The target is a head-tail adaptor protein from Microbacteriaceae.

Target sequence, possibly a single domain: MTARYEPIVIRRAVEVFNPDGDPVGTDWADHLTLSGKFAPSNPSEALEVGKNTVITGGTVYARDLPARPDITSNDRARVRGVEYPIDGEVGAWLRQSTWAVQFAIKAAI

Starting nanobody binder, numbered sequentially along the chain: QLQLVESGGGLVQAGGSMRLSCAASRNIEIFDVGWHRQAPGKQRELVAKIILKSPWYADSVKGRFTISRDNTKNTVYLQMNSLKVEDTAVYYCAAYDFEDDEDYWGQGTQVTVSS

Predicted complex (target, then binder):
Amino acid sequence: MTARYEPIVIRRAVEVFNPDGDPVGTDWADHLTLSGKFAPSNPSEALEVGKNTVITGGTVYARDLPARPDITSNDRARVRGVEYPIDGEVGAWLRQSTWAVQFAIKAAI
Amino acid sequence: QLQLVESGGGLVQAGGSMRLSCAASRNIEIFDVGWHRQAPGKQRELVAKIILKSPWYADSVKGRFTISRDNTKNTVYLQMNSLKVEDTAVYYCAAYDFEDDEDYWGQGTQVTVSS
């Protein structure tokens, strides 16, 4: 199961402005999409579609990226419709001629 | 090819502490490294995992066990505090490489907690 690649959307905070140009809050936008592996750390945790899915930790890994991915620890990862904070630093390295990326996620909110 | 060797197990009294070490034959910084345990007659269970620098713990050990890694020594540690008799098990170090989809396992080290 952990060998299957699936869409993982990196979400990034963006500042929201009113028509007068004043900042009024923060929103989240799609920043980039990975074809990545997602492996929850606890195999007994249920994965359910929707906001009530509880994952206490997991790993995201992707490879064959054409450039060093612009992903930071302040981004979020949406996996199977659920958005998770990134936990800690994002590891990225050149693998032969393409880039790979790996990072942990933690419980939503 | 990767070899993992556990050490640090033994007999300890309930309430005591023990540190396990998992020494790797090469750099494992990008591997997910975990500690599993298997008590007699039970299924093997993951108790702690470290993803780069980010730890994860099973509920049964959270707050008592600490996983850490020292990449300069190719070693992962499990610090076990406030040990209970139910922590008695063979503890295995395992490493997973997402690039090769390979699992590597150590031979295990016995931890026995006496009351």
């Amino acid at each position: 199961m952990t060998a299957r690649y699936e869409p993982i959307v990196i979400r990034r905070a963006v500042e929201v402005f009113n028509p007068d140009g004043d900042p009024v809050g923060t929103d989240w936008a799609d920043h980039l999409t990975l074809s990545g592996k997602f492996a929850p750390s606890n195999p007994s945790e249920a994965l359910e579609v929707g906001k009530n899915t509880v994952i206490t930790g997991g790993t995201v890994y992707a490879r064959d990226l054409p450039a060093r991915p612009d992903i930071t620890s302040n981004d979020r990862a949406r996996v199977r419709g659920v958005e998770y904070p990134i936990d800690g630093e994002v590891g990225a390295w050149l693998r032969q001629s393409t880039w790979a990326v790996q990072f942990a996620i933690k419980a939503a909110i | 090819q990767l070899q993992l060797v556990e050490s640090g197990g033994g007999l300890v009294q309930a309430g005591g502490s023990m540190r396990l070490s998992c020494a790797a034959s090469r750099n494992i910084e990008i591997f997910d490294v975990g500690w599993h345990r298997q008590a007699p007659g039970k299924q093997r269970e993951l108790v702690a995992k470290i993803i780069l620098k980010s730890p994860w713990y099973a509920d049964s050990v959270k707050g008592r066990f600490t996983i850490s890694r020292d990449n300069t020594k190719n070693t992962v540690y499990l610090q076990m505090n406030s040990l209970k008799v139910e922590d008695t098990a063979v503890y295995y170090c395992a490493a997973y490489d997402f690039e090769d989809d390979e699992d590597y396992w150590g031979q295990g080290t016995q931890v026995t907690v006496s009351s």

Every structure and effect on binding described here is computed, not measured.

## Design 1: Ile30→Leu

Binder Ile30, in the CDR1 loop, rests against target Trp93 and hydrogen-bonds through its backbone to target Gln102. What does Ile30→Leu, which only moves a branch in the side chain, do?

Prediction: Predicted affinity is lower, so the starting nanobody remains the parent sequence. Leu30 keeps both contacts, while binder Lys49 loses a hydrogen bond to target Ser41. The contacts give no clear cause, though leucine may fit the tryptophan less well.

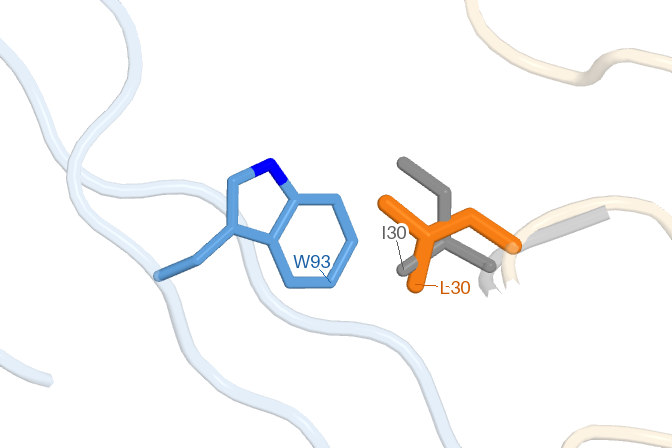
Ile30→Leu beside target Trp93, with the old side chain gray, the new one orange and the target blue. Only one of the repeated predictions is pictured each time, with dashes for its possible hydrogen bonds; the text follows the consensus of the predictions, so the two can differ.

## Design 2: Ser54→Ile

In CDR2, binder Ser54 hydrogen-bonds to the backbone of target Asp87. How does the hydrophobic substitution Ser54→Ile fare?

Prediction: It is expected to reduce affinity sharply, and no reliable binding pose emerges. Isoleucine has no hydroxyl to offer, and its bulk may crowd the target loop.

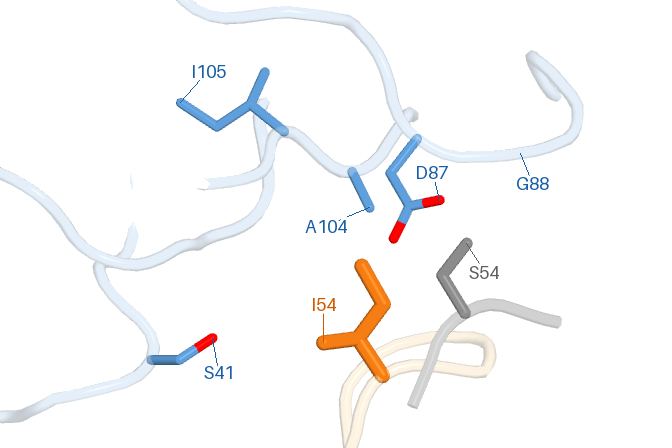
Ser54→Ile near target Asp87, Gly88 and Ala104.

## Design 3: Ile30→Tyr

Binder Ile30 lies against target Trp93, its backbone bonded to target Gln102. What happens when Ile30→Tyr puts an aromatic ring there?

Prediction: Predicted affinity is higher, and Tyr30 joins the parent sequence. Its partners are still Trp93 and Gln102, so the difference may lie in the fit: a broad ring can cover more of a tryptophan than isoleucine or leucine can.

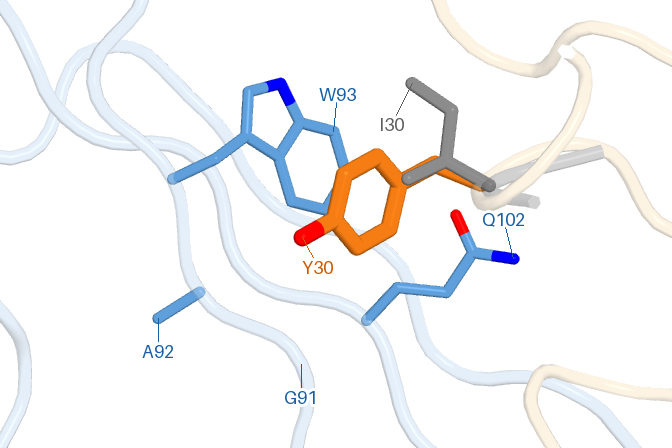
Ile30→Tyr with target Trp93 and Gln102.

## Design 4: Glu99→Leu

Binder Glu99, in CDR3, lies against target Tyr61 and Arg95, forming a hydrogen bond with the first and a salt bridge with the second. What follows from Glu99→Leu?

Prediction: The result is a large predicted loss. The binder shifts, with Leu99 touching target Ala62, Arg63, Trp93 and Arg95 and its backbone bonding to target Tyr5 and Arg63. Other contacts appear, but binder Asp32 loses its bonds to target Thr59 and Gln102. The added packing apparently cannot replace the polar interactions.

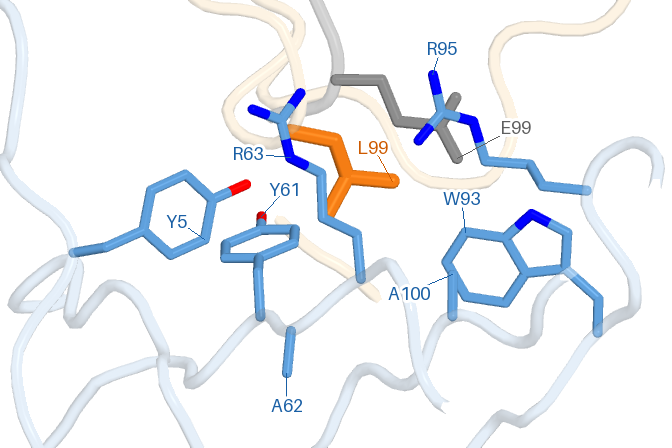
Glu99→Leu among target Tyr61, Arg63, Trp93 and Arg95.

## Design 5: Tyr30→Val and Ser54→Gln

Binder Tyr30 meets target Trp93 and Gln102, while binder Ser54 bonds to the backbone of target Asp87. How do Tyr30→Val and Ser54→Gln work out together?

Prediction: They come out far behind in the prediction. Val30 keeps the same partners, and Gln54 bonds to Asp87 and reaches target Gly88 and Ala104. These contacts do not explain the drop, which could come from either substitution.

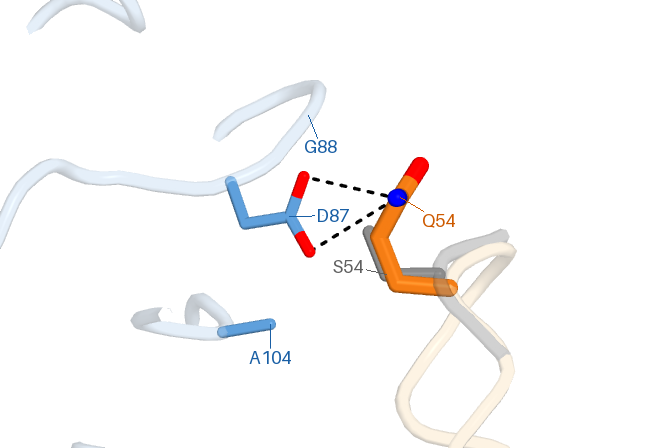
Ser54→Gln with target Asp87, Gly88 and Ala104.

## Design 6: Trp56→Gln and Asp103→Glu

Binder Trp56 covers target Ser41 and Asn42 and hydrogen-bonds to target Thr56, whereas binder Asp103 has no consistent partner. What is the effect of Trp56→Gln with Asp103→Glu?

Prediction: The pair is predicted to destabilize the complex greatly, leaving the binder's placement uncertain. Removing the ring at position 56 is the likelier cause, although neither substitution is tested alone.

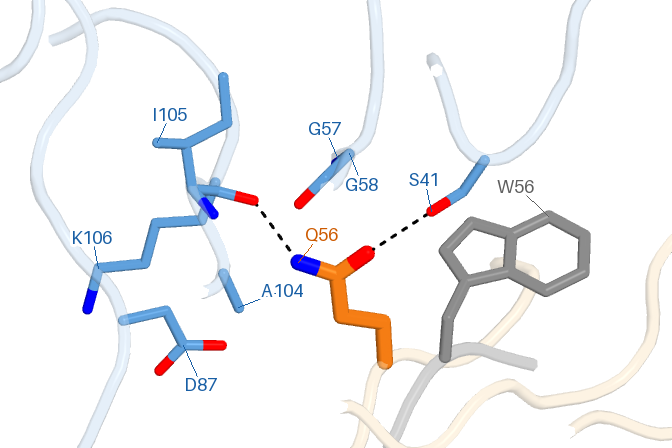
Trp56→Gln near target Ser41, Gly57 and Gly58.

## Design 7: Ser54→Asn

Binder Ser54 nestles against target Asp87 and bonds to its backbone. What does Ser54→Asn, still polar but somewhat larger, do?

Prediction: Predicted affinity is much lower, with no dependable pose. Taken with the isoleucine result, this suggests that the site needs serine's small size or exact bonding geometry.

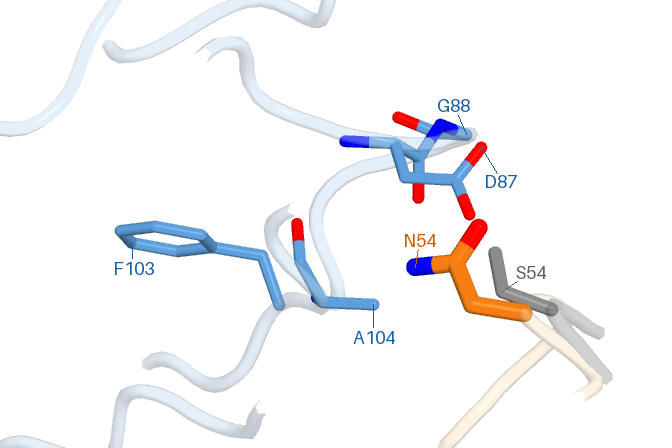
Ser54→Asn laid onto the parent's pose, near target Asp87 and Gly88.

## Design 8: Tyr30→Asp and Trp56→Tyr

Binder Tyr30 leans on target Trp93, and binder Trp56 meets target Ser41, Asn42 and Thr56. How does the complex respond to Tyr30→Asp with Trp56→Tyr?

Prediction: There is a large predicted loss, and the binder cannot be placed with confidence. Burying a charge against Trp93 would plausibly be costly, but this design cannot separate the two substitutions.

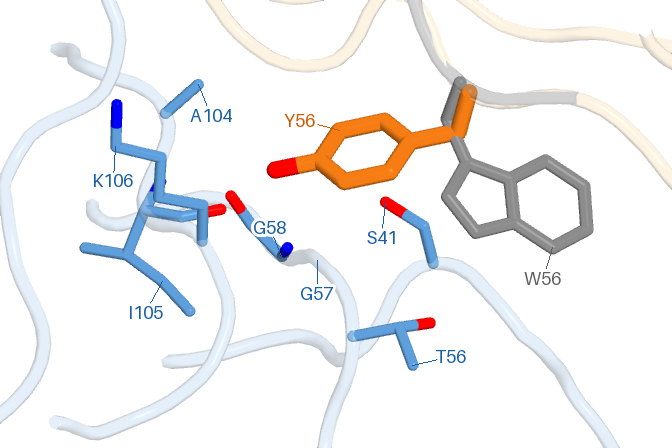
Trp56→Tyr laid onto the parent's pose, near target Ser41, Thr56 and Gly57.

## Design 9: Tyr30→Gly and Asp101→Trp

Binder Tyr30 covers target Trp93, while binder Asp101 touches target Thr2 and forms a salt bridge with target Lys37. What comes of Tyr30→Gly and Asp101→Trp?

Prediction: Together they are expected to reduce affinity greatly, and the pose is unresolved. Glycine removes the ring, and tryptophan puts bulk where a charge pair was. Either could be responsible.

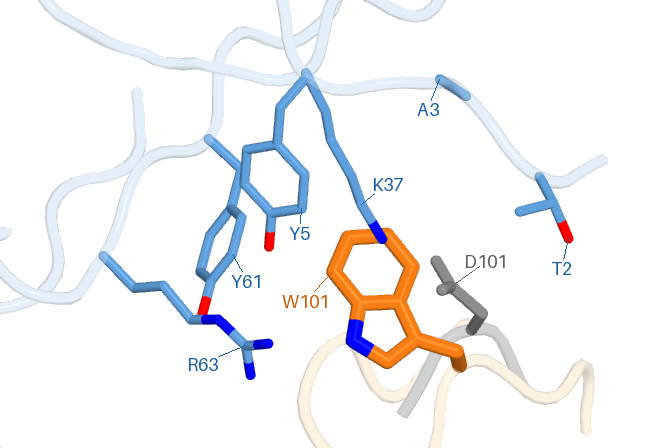
Asp101→Trp laid onto the parent's pose, near target Thr2, Tyr5 and Lys37.

## Design 10: Lys49→Asn

Binder Lys49 touches target Ser41 and forms no salt bridge with the target. What does shortening and neutralizing it through Lys49→Asn do?

Prediction: The design falls far behind in the prediction, without a trustworthy pose. Lysine's reach or charge may matter more than its modest contact suggests.

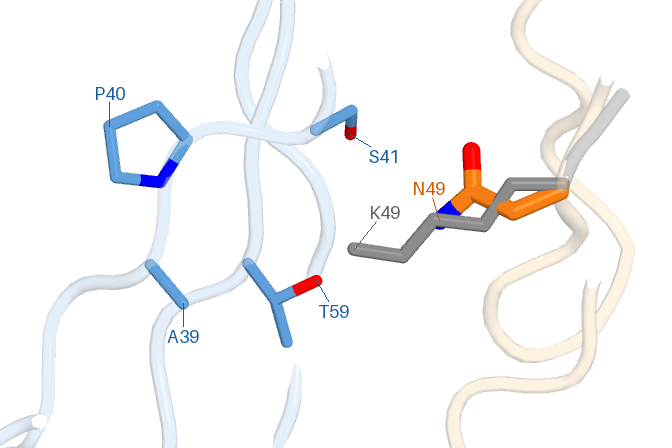
Lys49→Asn near target Ala39, Pro40 and Ser41.

## Design 11: Asp32→Gln and Ile51→Thr

Binder Asp32 hydrogen-bonds to target Thr59 and Gln102, and binder Ile51 sits on target Gly58, Thr59 and Ala104. How do Asp32→Gln and Ile51→Thr fare?

Prediction: Predicted affinity drops steeply. Gln32 only grazes target Ala39, Thr51 bonds to Thr59 but leaves its other neighbours, and binder Trp56 loses its bond to target Thr56. The missing hydrogen bonds and reduced hydrophobic packing may both contribute.

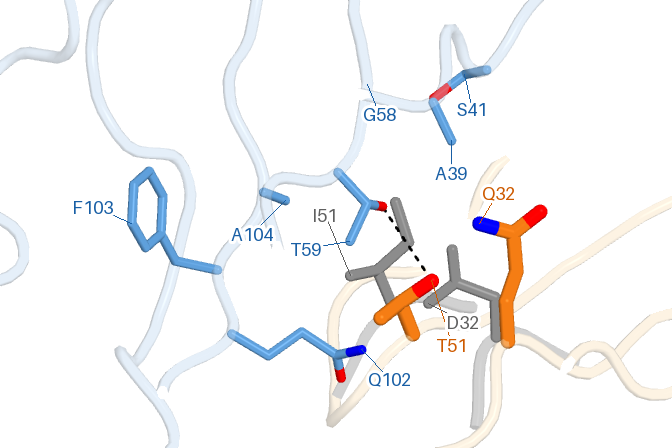
Asp32→Gln and Ile51→Thr with target Ala39, Thr59, Gln102 and Ala104.

## Design 12: Tyr30→Phe and Glu99→Tyr

Binder Tyr30 contacts target Trp93 and Gln102, and binder Glu99 pairs with target Tyr61 and Arg95. What happens with Tyr30→Phe and Glu99→Tyr?

Prediction: This is a predicted loss. Phe30 keeps the same partners. Tyr99 lies against target Arg63 and Arg95, bonds to target Gln96 and reaches Arg63 with a backbone hydrogen bond. The salt bridge is gone, however, as is the backbone bond from binder Phe98 to target Lys37, which may account for the result.

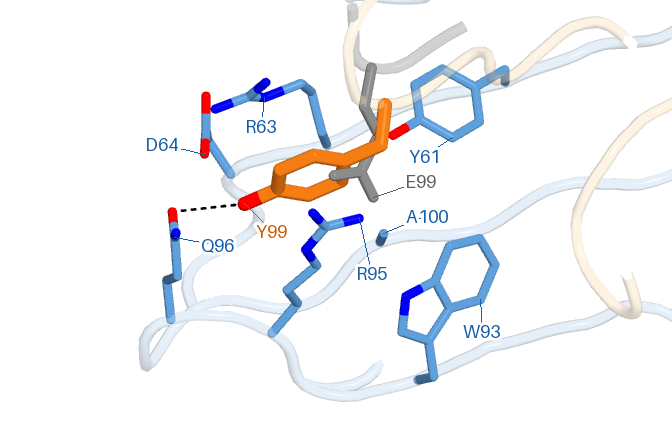
Glu99→Tyr among target Tyr61, Arg63, Arg95 and Gln96.

## Design 13: Lys49→Leu

Binder Lys49, beside target Ser41, has a hydrocarbon stem and a charged tip. What does Lys49→Leu, which supplies only hydrocarbon, do?

Prediction: It is predicted to destabilize the complex strongly, and no convincing pose is found. Since neither asparagine nor leucine stands in for lysine, the position probably depends on length, positive charge or both.

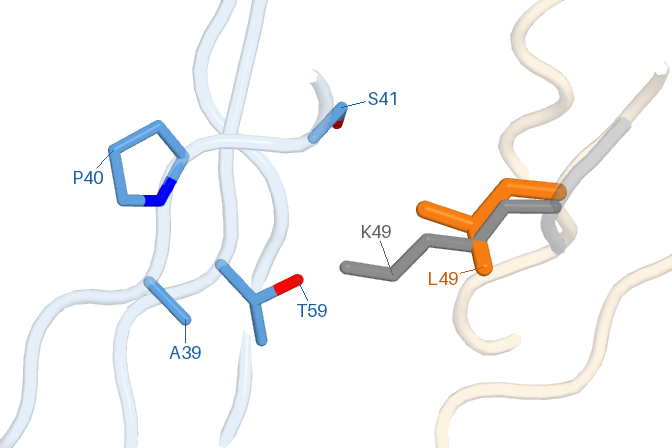
Lys49→Leu near target Pro40, Ser41 and Thr59.

## Design 14: Phe31→Asn

Binder Phe31 only brushes target Gln102. What is the effect of Phe31→Asn?

Prediction: Predicted affinity is lower. Asn31 makes no lasting contact with the target, but so small a change explains little. Phenylalanine may instead support the shape of CDR1, positioning binder Tyr30 and Asp32.

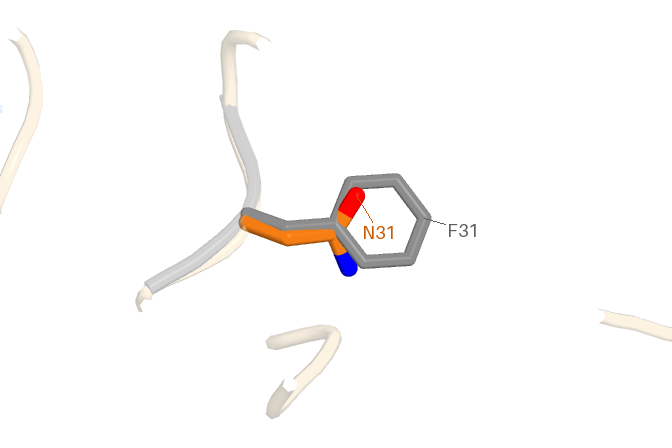
Phe31→Asn, with no target residue close enough to be drawn.

## Design 15: Ile51→Leu and Glu99→Asp

Binder Ile51 rests on target Gly58, Thr59 and Ala104, and binder Glu99 engages target Tyr61 and Arg95. How do the conservative substitutions Ile51→Leu and Glu99→Asp turn out?

Prediction: They bring a large predicted loss and an uncertain pose. Leucine branches differently and aspartate has a shorter reach, so either might spoil the fit while preserving the chemistry.

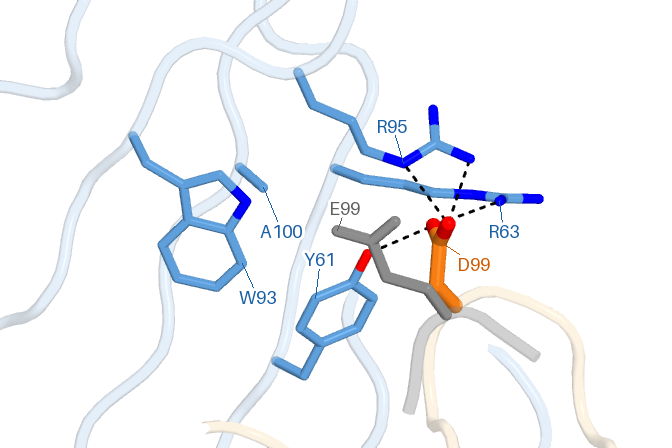
Glu99→Asp near target Tyr61, Arg63 and Arg95.

## Design 16: Leu52→Phe and Trp56→Tyr

Binder Leu52 touches target Gly91, while binder Trp56 lies on target Ser41 and Asn42 and bonds to target Thr56. What do Leu52→Phe and Trp56→Tyr do together?

Prediction: They are expected to enhance affinity, and both enter the parent sequence. Phe52 spreads across target Glu89, Val90 and Gly91. Tyr56 keeps the hydrogen bond and lies against target Ser41, Thr56 and Gly57. Binder Ile51 now reaches target Phe103, and binder Lys53 gains a salt bridge with target Glu89.

CDR2 seems to seat more fully, though neither substitution can be credited alone. Because Tyr56 is accommodated here, Asp30 looks the likelier problem in design 8.

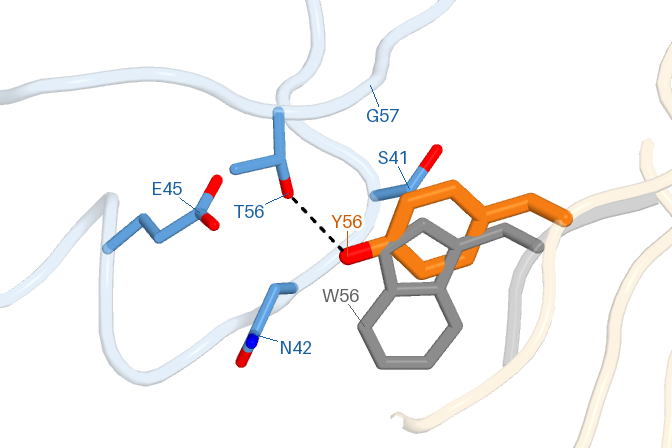
Trp56→Tyr with target Ser41, Asn42, Thr56 and Gly57.

## Design 17: Phe52→Tyr

Binder Phe52 lies along target Glu89, Val90 and Gly91. What happens when Phe52→Tyr adds a hydroxyl?

Prediction: Predicted affinity is far lower. Tyr52 touches the same residues, but binder Ile51 parts from target Phe103 and binder Tyr56 from target Gly57. The hydroxyl may be awkward to bury, nudging CDR2 out of place.

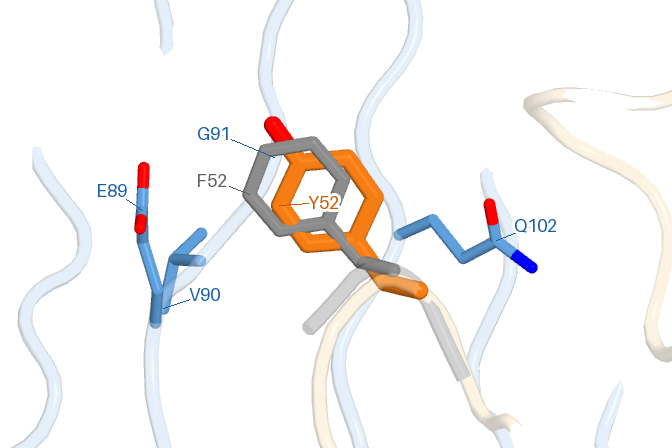
Phe52→Tyr with target Glu89, Val90 and Gly91.

## Design 18: Tyr56→Glu and Tyr96→Trp

Binder Tyr56 meets target Ser41, Thr56 and Gly57, and binder Tyr96 hydrogen-bonds to the backbone of target Met1. How do Tyr56→Glu and Tyr96→Trp fare?

Prediction: The pair finishes far behind in the prediction, with no reliable placement. As in design 6, losing the ring at position 56 is a plausible cause, but the bulkier Trp96 could also contribute.

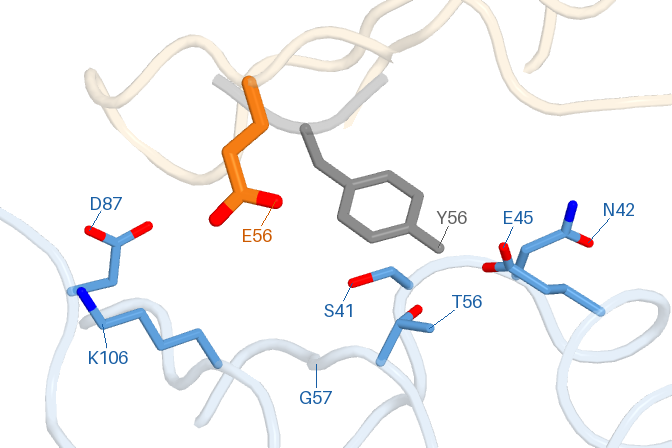
Tyr56→Glu near target Ser41, Thr56 and Gly57.

## Design 19: Tyr30→Phe and Ile51→Glu

Binder Tyr30 contacts target Trp93 and Gln102, and binder Ile51 sits against target Thr59, Phe103 and Ala104. What follows from Tyr30→Phe with Ile51→Glu?

Prediction: They are expected to reduce affinity. Phe30 keeps its partners, while Glu51 turns to target Ser41 and Gly58 and forms a salt bridge with target Lys106. Binder Lys49 gains bonds to the target backbone, but binder Asp32 and Tyr56 lose theirs to target Gln102 and Thr56, respectively. The new polar contacts probably do not repay the disturbed packing and bonds.

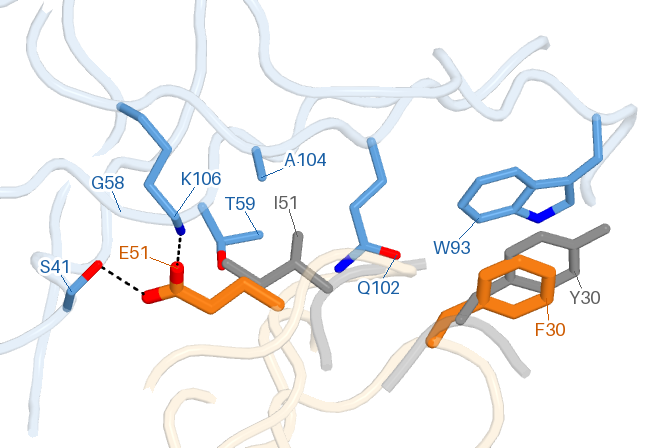
Tyr30→Phe and Ile51→Glu with target Ser41, Thr59, Trp93 and Lys106.

## What this target wants

The best overall is design 16, which carries Ile30→Tyr, Leu52→Phe and Trp56→Tyr. Its predicted affinity is much higher than the starting nanobody's, and its interface is modelled with moderate confidence.

Final sequence: QLQLVESGGGLVQAGGSMRLSCAASRNIEYFDVGWHRQAPGKQRELVAKIIFKSPYYADSVKGRFTISRDNTKNTVYLQMNSLKVEDTAVYYCAAYDFEDDEDYWGQGTQVTVSS

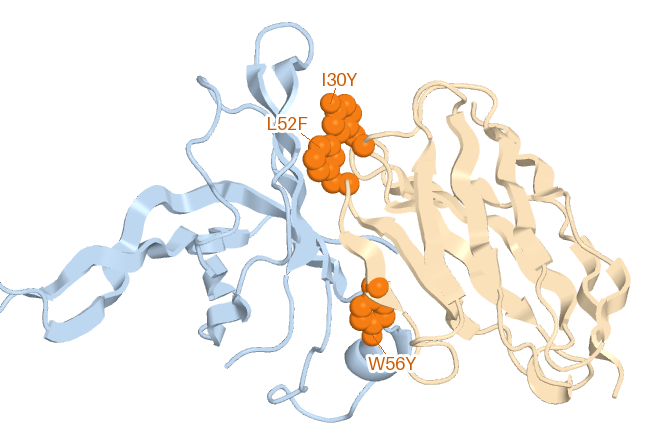
The final complex, with the target pale blue, the binder pale orange and the substituted side chains Tyr30, Phe52 and Tyr56 as orange spheres.

The predictions favor aromatic binder residues at positions 30, 52 and 56: tyrosine against target Trp93, phenylalanine along target Glu89 to Gly91, and tyrosine by target Ser41 and Thr56. The last two are supported as a pair. Around target Thr59, they favor keeping the binder's hydrophobic Ile51 and Phe98 and its hydrogen-bonding Asp32, though the case for Phe98 rests on contacts alone.

The favored interface also matches charges, with binder Glu99 facing target Arg63 and Arg95, binder Asp101 facing target Lys37, and binder Lys53 facing target Glu89. It keeps the binder's small Ser54, long Lys49 and aromatic Phe31.

Single substitutions argue against enlarging Ser54, shortening and neutralizing Lys49, adding a hydroxyl to Phe52, or putting leucine at position 30 or 99. Paired ones suggest, less firmly, avoiding polar residues at position 51 and non-aromatic ones at position 56. Throughout, the predictions favor new contacts only when the existing packing, hydrogen bonds and charge pairs largely survive.